# Nanobody replacements against a DUF4878 domain-containing protein

Target, a DUF4878 domain-containing protein: MKHLVICSLVLLFISCSQTKNLSPAETATIVAKSFFTKDEPVLKKHTTAEGYSSLITVQNMMPDSDKVIEVEILDEAIDKEIAWVKYKTTYDGKPGVFKLVKDNGQWMVTSKGPRERGPF

Starting nanobody binder, numbered sequentially like the target: AVQLQASGGGFVQPGGSLRLSCAASGFKSDSVAMGWFRQAPGKEREFVSAIILGDDSTYYADSVKGRFTISRDNSKNTVYLQMNSLRAEDTATYYCAALELDGSYSYPQVDKLYWGQGTQVTVSS

The two are predicted to dock like this:
Amino acid sequence: MKHLVICSLVLLFISCSQTKNLSPAETATIVAKSFFTKDEPVLKKHTTAEGYSSLITVQNMMPDSDKVIEVEILDEAIDKEIAWVKYKTTYDGKPGVFKLVKDNGQWMVTSKGPRERGPF
Amino acid sequence: AVQLQASGGGFVQPGGSLRLSCAASGFKSDSVAMGWFRQAPGKEREFVSAIILGDDSTYYADSVKGRFTISRDNSKNTVYLQMNSLRAEDTATYYCAALELDGSYSYPQVDKLYWGQGTQVTVSS
Repeated sequence: MKHLVICSLVLLFISCSQTKNLSPAETATIVAKSFFTKDEPVLKKHTTAEGYSSLITVQNMMPDSDKVIEVEILDEAIDKEIAWVKYKTTYDGKPGVFKLVKDNGQWMVTSKGPRERGPF
Repeated sequence: AVQLQASGGGFVQPGGSLRLSCAASGFKSDSVAMGWFRQAPGKEREFVSAIILGDDSTYYADSVKGRFTISRDNSKNTVYLQMNSLRAEDTATYYCAALELDGSYSYPQVDKLYWGQGTQVTVSS
């Protein structure tokens, strides 16, 4: 009897501790780091299908780096279910911008149009 | 302005060959990657192949490895896609893409990724 109760509680506890409620800035940090280190499973987890397709496109066309990748968040803007994050990395020291949408309660980096820069 | 001109599409039987070309101009940097993507009706655009013009490193999607070869003109920003052993599944609009590797913004930036007009490849018996 005690063994069945313990197994059920452990399964519920593990399920409740997953990666919910990341901010747009936290999501952008994960996406930028996974992009530059070519960690495709992590990249896919935090991007929409369109975002993943766009980022893999760019990743497939860029040179690798041996640098340790660090991410700095420069600015964040949230408007309802859309967010914009400006960041930079040690890859090249230049700023970048992500567009994010909320998908099933999770912020996800998505594709953006050719002229979309949000407030930045 | 960056311009990409893709050509060489056509109609071919299964097992046949085609050669696509893409001429590029207007980059502000000597560091450019060029490549090919394709999109069939009702499907997402997918990566086919790319070449880094600086060191001629090449990359291929698994579905085309051993059948397609990407190459470049040594004197120009022109790339070619030699497509051999074509299959019905290769039927798509093929898009040339270029990524300017230098600029004011870091990767990944969509506005550093340029697209040409599509060229149709139809493989049918």

All structures are computed models, and the binding outcomes drawn from them are predictions rather than measurements.

## Step 1: Y107I and P108I

In the binder's CDR3, Tyr107 contacts target Phe35, Phe36, Val58 and Met62, while Pro108 contacts target Phe35, Phe36, Leu55 and Phe98. Replacing both with isoleucine is predicted to stabilize the complex, and this variant becomes the incumbent, the design to beat.

Ile107 meets target Tyr91, Ile108 covers target Phe35 and Phe36, and their backbones hydrogen-bond to target Asp92 and Tyr87, respectively. Binder Val110 also gains contacts. The loop probably sits better, although neither replacement can be credited alone.

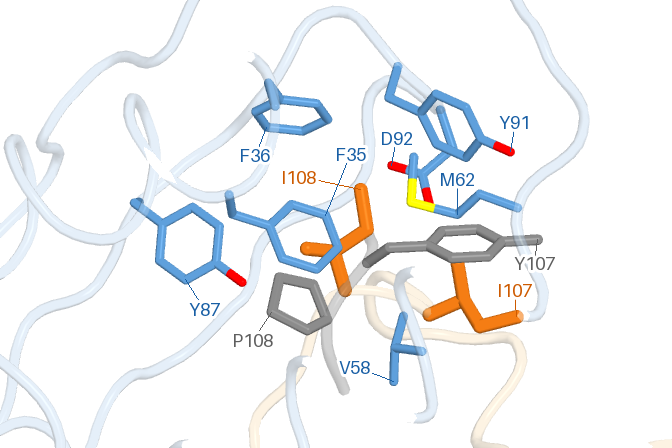
Y107I and P108I near target Phe35, Phe36, Tyr87, Tyr91 and Asp92, with old side chains gray, new ones orange and target residues blue. Dashes in these pictures mark polar contacts in a single prediction; some don't hold up in repeat predictions, and the text doesn't count them.

## Step 2: Y59N and Y114I

Binder Tyr59 (CDR2) rests against target Met61, and binder Tyr114 (CDR3) against target Pro114. For the Y59N/Y114I variant, predicted affinity stays level, so the incumbent stands.

Asn59 hydrogen-bonds to the backbone of target Asn60, while Ile114 makes no lasting contact. The new bond may offset the lost aromatic packing.

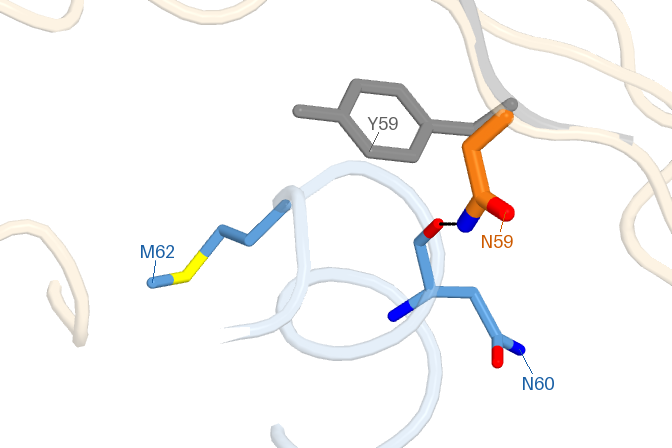
Y59N near target Asn60 and Met62, with the old binder overlaid on the new pose.

## Step 3: I108L and L113Y

In CDR3, Ile108 touches target Phe35 and Phe36 and bonds to Tyr87, while Leu113 touches target Thr57. Should I108L and L113Y be made, recognition is expected to deteriorate, so neither is kept.

Leu108 adds target Phe98 but loses the backbone bond. Tyr113 contacts target Thr57 and Val58 and bonds to the Ser54 backbone. The bulkier tyrosine may fit this helix poorly, but the pair leaves the cause unresolved.

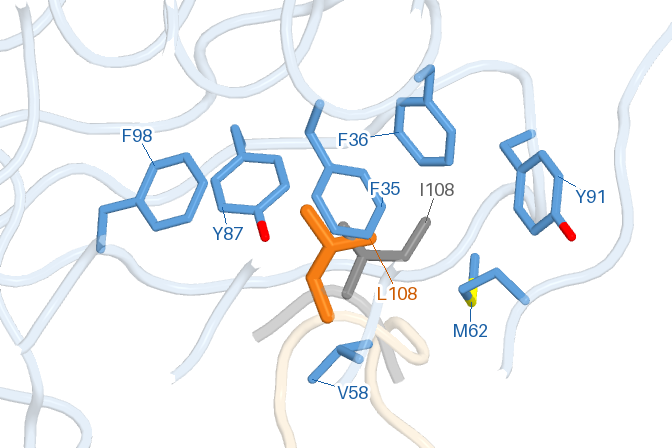
I108L among target Phe35, Phe36, Tyr87 and Phe98.

## Step 4: S106D

Ser106 in CDR3 hydrogen-bonds to target Asp92 and, backbone to backbone, to target Pro95. With S106D installed, the nanobody is predicted to be an equivalent binder, and serine stays.

In a shifted pose, Asp106 forms a salt bridge with target Lys112 and bonds to the Val97 backbone. Binder Asp102 and Tyr105 let go of target Arg117, perhaps cancelling the gain.

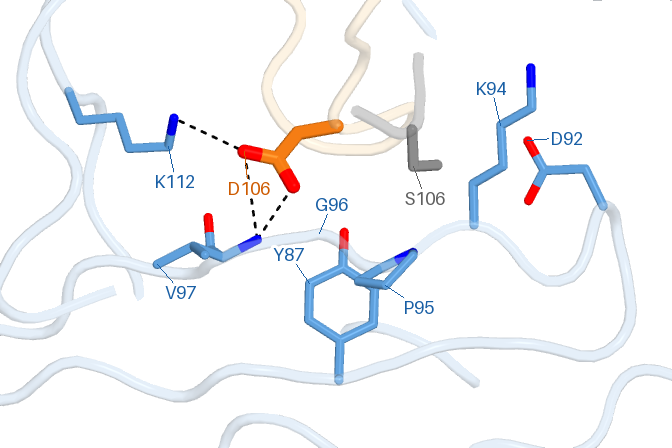
S106D near target Asp92, Pro95, Val97 and Lys112.

## Step 5: S106A

Alanine removes the hydroxyl through which binder Ser106 bonds to target Asp92. For this variant, the computed strength of binding persists, and the incumbent is retained.

Ala106 keeps the backbone bond with target Pro95 and touches target Tyr87, suggesting that the hydroxyl is dispensable.

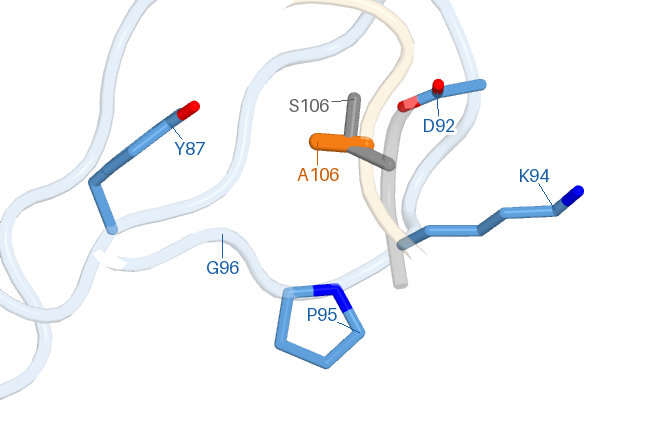
S106A near target Tyr87, Asp92 and Pro95.

## Step 6: D111H

Asp111 in CDR3 forms a salt bridge with target Lys112, and its backbone bonds to target Ser54. D111H destabilizes the modelled complex and is discarded.

His111 preserves the backbone bond but not the salt bridge, and binder Ile107 and Ile108 lose their backbone bonds to the target. A mostly neutral histidine probably cannot anchor the loop to this basic patch.

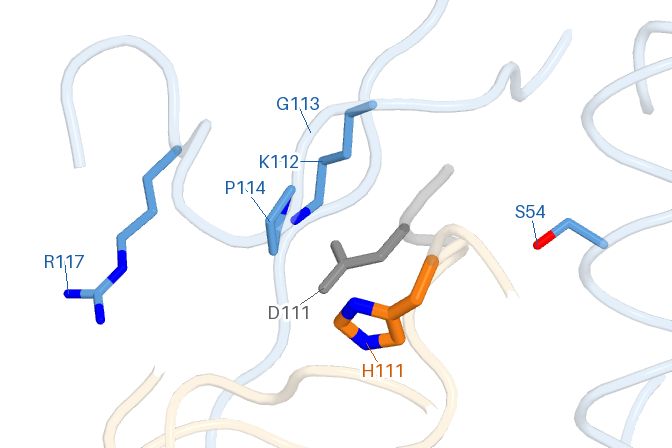
D111H near target Ser54, Lys112 and Arg117.

## Step 7: K28N

Lys28 in CDR1 only grazes target Arg115. For the K28N variant, predicted affinity stays level with the incumbent, which remains in place.

The backbone of Asn28 hydrogen-bonds to that arginine. Such a bond may add little because it competes with water.

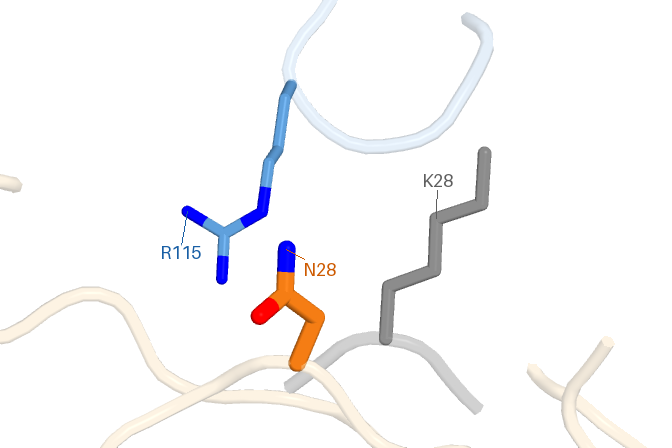
K28N beside target Arg115.

## Step 8: A33W

Ala33 in CDR1 lies against target Met61. Should A33W be made, recognition is expected to continue unaltered, so alanine stays.

Trp33 reaches target Met62 as well, while binder Val110 loses contact with target Val109. There appears to be room for a large ring here, but no net reward.

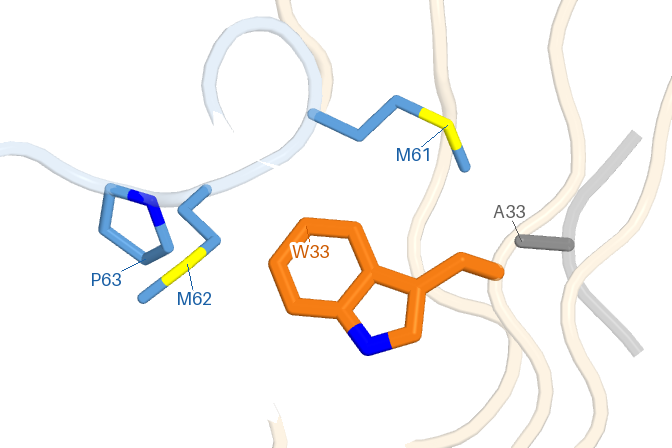
A33W beside target Met61, Met62 and Pro63.

## Step 9: I108A

This replacement trims binder Ile108, whose side chain leans on target Phe35 and Phe36. With I108A installed, the nanobody is predicted to be an inferior binder, and the change is dropped.

Ala108 has no persistent contact. The pose shifts, binder Ile107 takes over the phenylalanines, and binder Asp102 and Tyr105 lose target Arg117. Hydrophobic bulk at 108 seems to hold the loop in register.

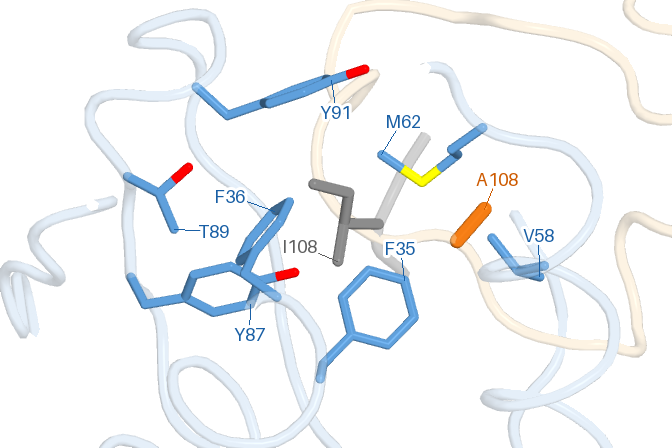
I108A near target Phe35, Phe36 and Tyr87.

## Step 10: S106F and I108L

Binder Ser106 bonds to target Asp92 and Pro95, and binder Ile108 engages target Phe35, Phe36 and Tyr87. For the S106F/I108L variant, predicted binding strength persists, leaving the incumbent in place.

Leu108 extends to target Ala32 and Phe98, whereas Phe106 gives up the serine's hydrogen bonds and merely brushes target Val58 and Tyr91. A gain at one position may balance a loss at the other.

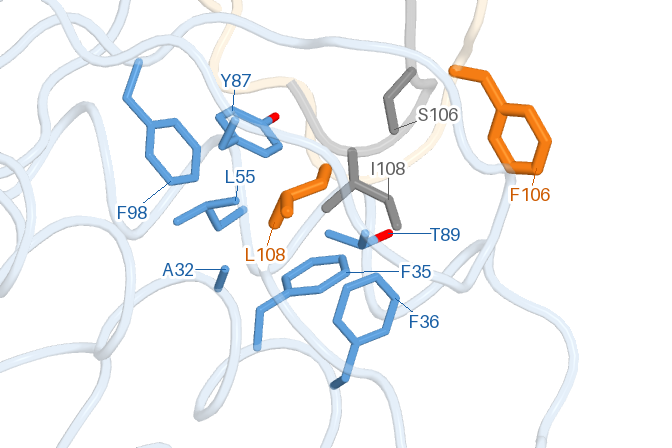
I108L and S106F, with target Ala32, Phe35, Phe36, Tyr87 and Phe98.

## Step 11: S104R and Y114W

In CDR3, Ser104 skims target Lys94 and Pro95, and Tyr114 rests on target Pro114. Together, S104R and Y114W leave the predicted stability of the complex unchanged and are not adopted.

Arg104 remains just as marginal, and Trp114 covers the same proline, which probably explains the lack of effect.

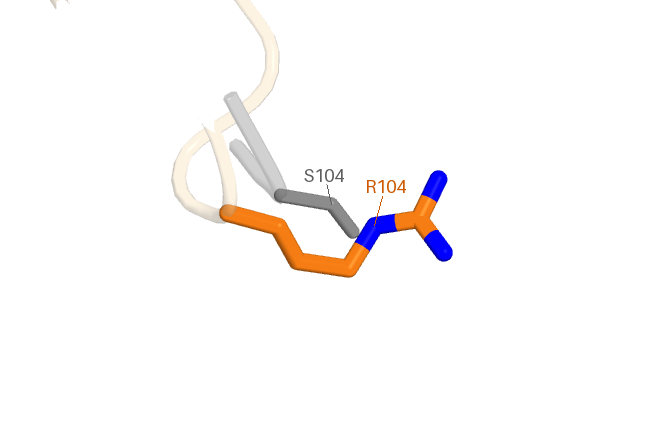
S104R, with no target residue near enough to be drawn.

## Step 12: S106T and I108N

These replacements remove binder Ser106, bonded to target Asp92 and Pro95, and binder Ile108, seated on target Phe35 and Phe36. Predicted affinity falls relative to the incumbent, which is kept.

The pose shifts, and Thr106 makes only glancing contacts. Asn108 moves to target Phe98 and bonds to the backbone of target Thr110. A polar amide likely suits the aromatic patch poorly, although threonine may share the blame.

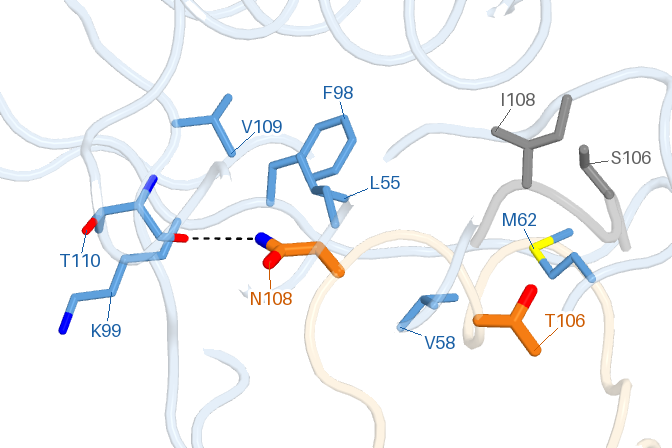
I108N and S106T with target Val58, Met62, Phe98 and Thr110, the old binder overlaid on the new pose.

## Step 13: D102E and Q109D

In CDR3, Asp102 forms a salt bridge with target Arg117, and Gln109 hydrogen-bonds to target Lys112. Should D102E and Q109D be made, recognition is expected to improve, and both pass into the new incumbent.

Asp109 forms salt bridges with target Lys112 and Arg117, while Glu102 hardly reaches target Lys94. Elsewhere, binder Ile52 gains target Pro63, and binder Leu99 gains target Met61 and Met62. Charge pairing at 109 is a plausible cause, though it is not tested alone.

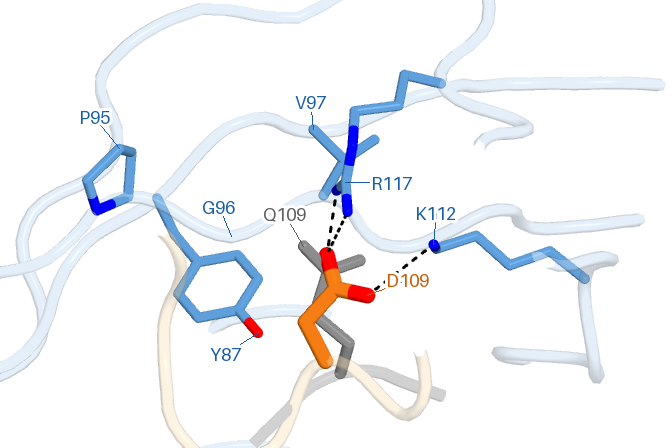
Q109D near target Val97, Lys112 and Arg117.

## Step 14: L99I and D111W

Leu99 in CDR3 contacts target Val58, Met61 and Met62. Binder Asp111 now touches target Pro114, bonds to the Arg115 backbone and pairs with Arg117. With L99I and D111W installed, the nanobody is predicted to be an inferior binder and is set aside.

Ile99 touches only target Ser54, and Trp111 lies against target Pro114 and Arg115 without a salt bridge. Lost charge pairing, lost methionine packing or both could be responsible.

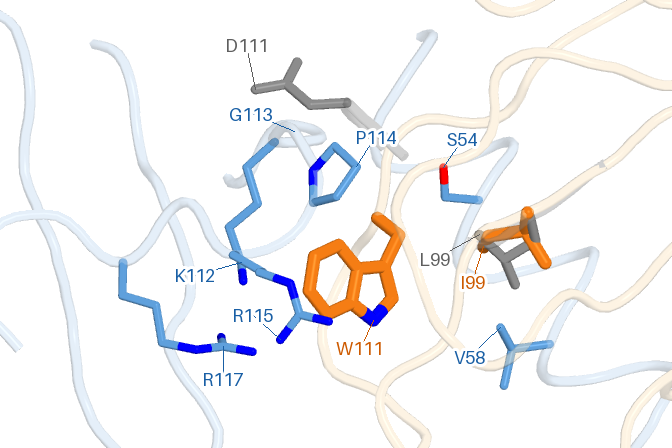
D111W and L99I with target Ser54, Pro114, Arg115 and Arg117, the old binder overlaid on the new pose.

## Step 15: Y105T and I108A

In CDR3, Tyr105 lies along target Arg117, and Ile108 now contacts target Phe35, Phe36, Tyr87 and Phe98. For the Y105T/I108A variant, computed binding strength shrinks sharply, and the incumbent stands.

Ala108 retains only target Phe98, and Thr105 bonds through its backbone to target Asp92. Binder Gly103 and Ser106 lose their backbone bonds to the target. Shortening both side chains probably unseats the loop.

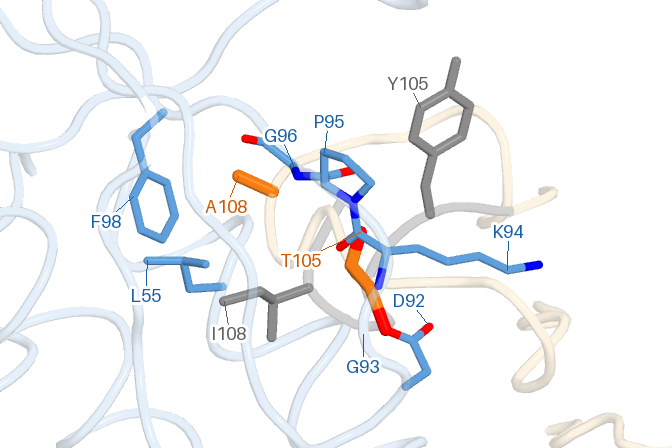
I108A and Y105T with target Asp92, Lys94, Pro95 and Phe98, the old binder overlaid on the new pose.

## Step 16: A98Y and L99I

Early in CDR3, Ala98 scarcely meets target Met61, while Leu99 contacts target Val58, Met61 and Met62. A98Y with L99I destabilizes the modelled complex, and neither is kept.

Tyr98 finds no stable partner, Ile99 loses target Met62, and binder Ile52 and Leu101 leave target Pro63. Isoleucine's branch near the backbone may fit less well, or the bulky tyrosine may disturb the loop.

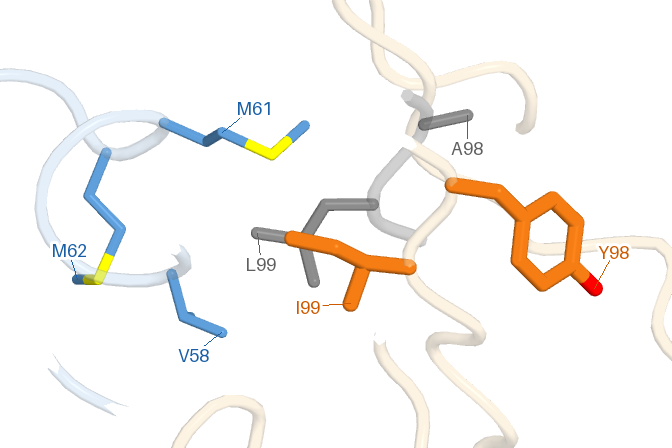
L99I and A98Y near target Val58, Met61 and Met62.

## Step 17: I108L

Binder Ile108 sits among target Phe35, Phe36, Tyr87 and Phe98. For the I108L variant, predicted affinity rises greatly, making it the incumbent.

Leu108 keeps those partners and also reaches target Ala32. Branching farther from the backbone may let it fill the pocket better, although so modest a contact change hardly explains the size of the gain. In steps 3 and 10, the accompanying replacements may have masked this benefit, or it may require the changes from step 13.

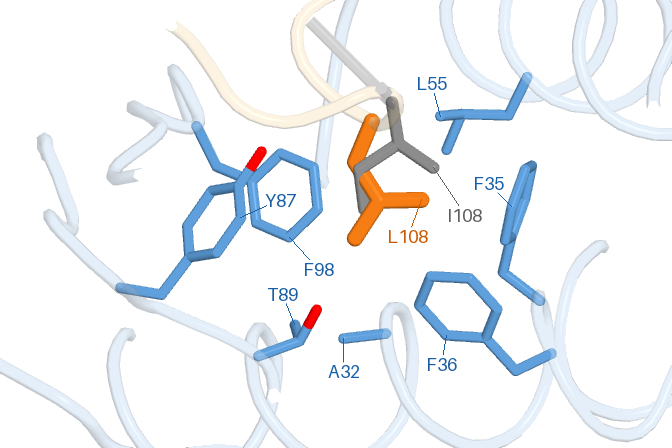
I108L among target Ala32, Phe35, Phe36, Tyr87 and Phe98.

## The design with D102E, Y107I, P108L and Q109D

The best design overall combines steps 1, 13 and 17 and is predicted to bind far better than the starting nanobody, with a confidently modelled interface.

Final sequence: AVQLQASGGGFVQPGGSLRLSCAASGFKSDSVAMGWFRQAPGKEREFVSAIILGDDSTYYADSVKGRFTISRDNSKNTVYLQMNSLRAEDTATYYCAALELEGSYSILDVDKLYWGQGTQVTVSS

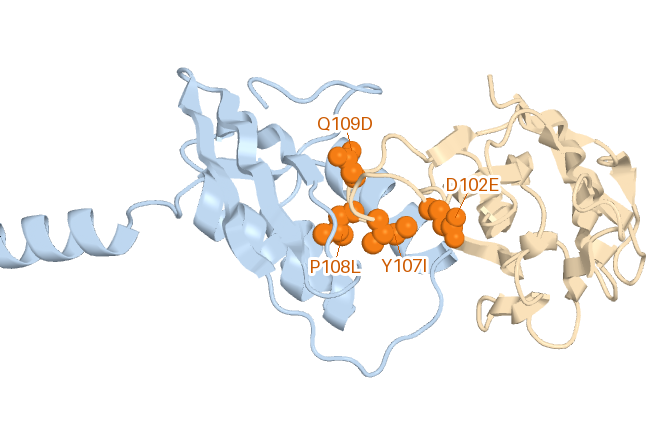
The final complex, with the target pale blue, the binder pale orange and side chains that differ from the start as orange spheres.

The predictions favor a CDR3 that combines hydrophobic packing with negative charge. Binder position 108 calls for a sizeable aliphatic side chain, with leucine the best tried, against target Ala32, Phe35, Phe36, Tyr87 and Phe98. Binder Ile107 sits alongside, on target Phe36 and Tyr91. Aspartates at binder positions 109 and 111 complement the basic patch of target Lys112 and Arg117.

The models also favor keeping binder Leu99 against target Val58, Met61 and Met62, and binder Tyr105 against target Arg117, although both are varied only in paired replacements. Framework Phe37, Phe47 and Trp115, never varied, cover the target helix bearing Thr57, Asn60 and Met61.

The replacements tried at binder positions 28, 33, 59, 104, 106 and 114 bring no predicted gain. Variants with a small or polar residue at 108, no negative charge at 111, or isoleucine at 99 are all predicted to bind more weakly, so these are the changes to avoid.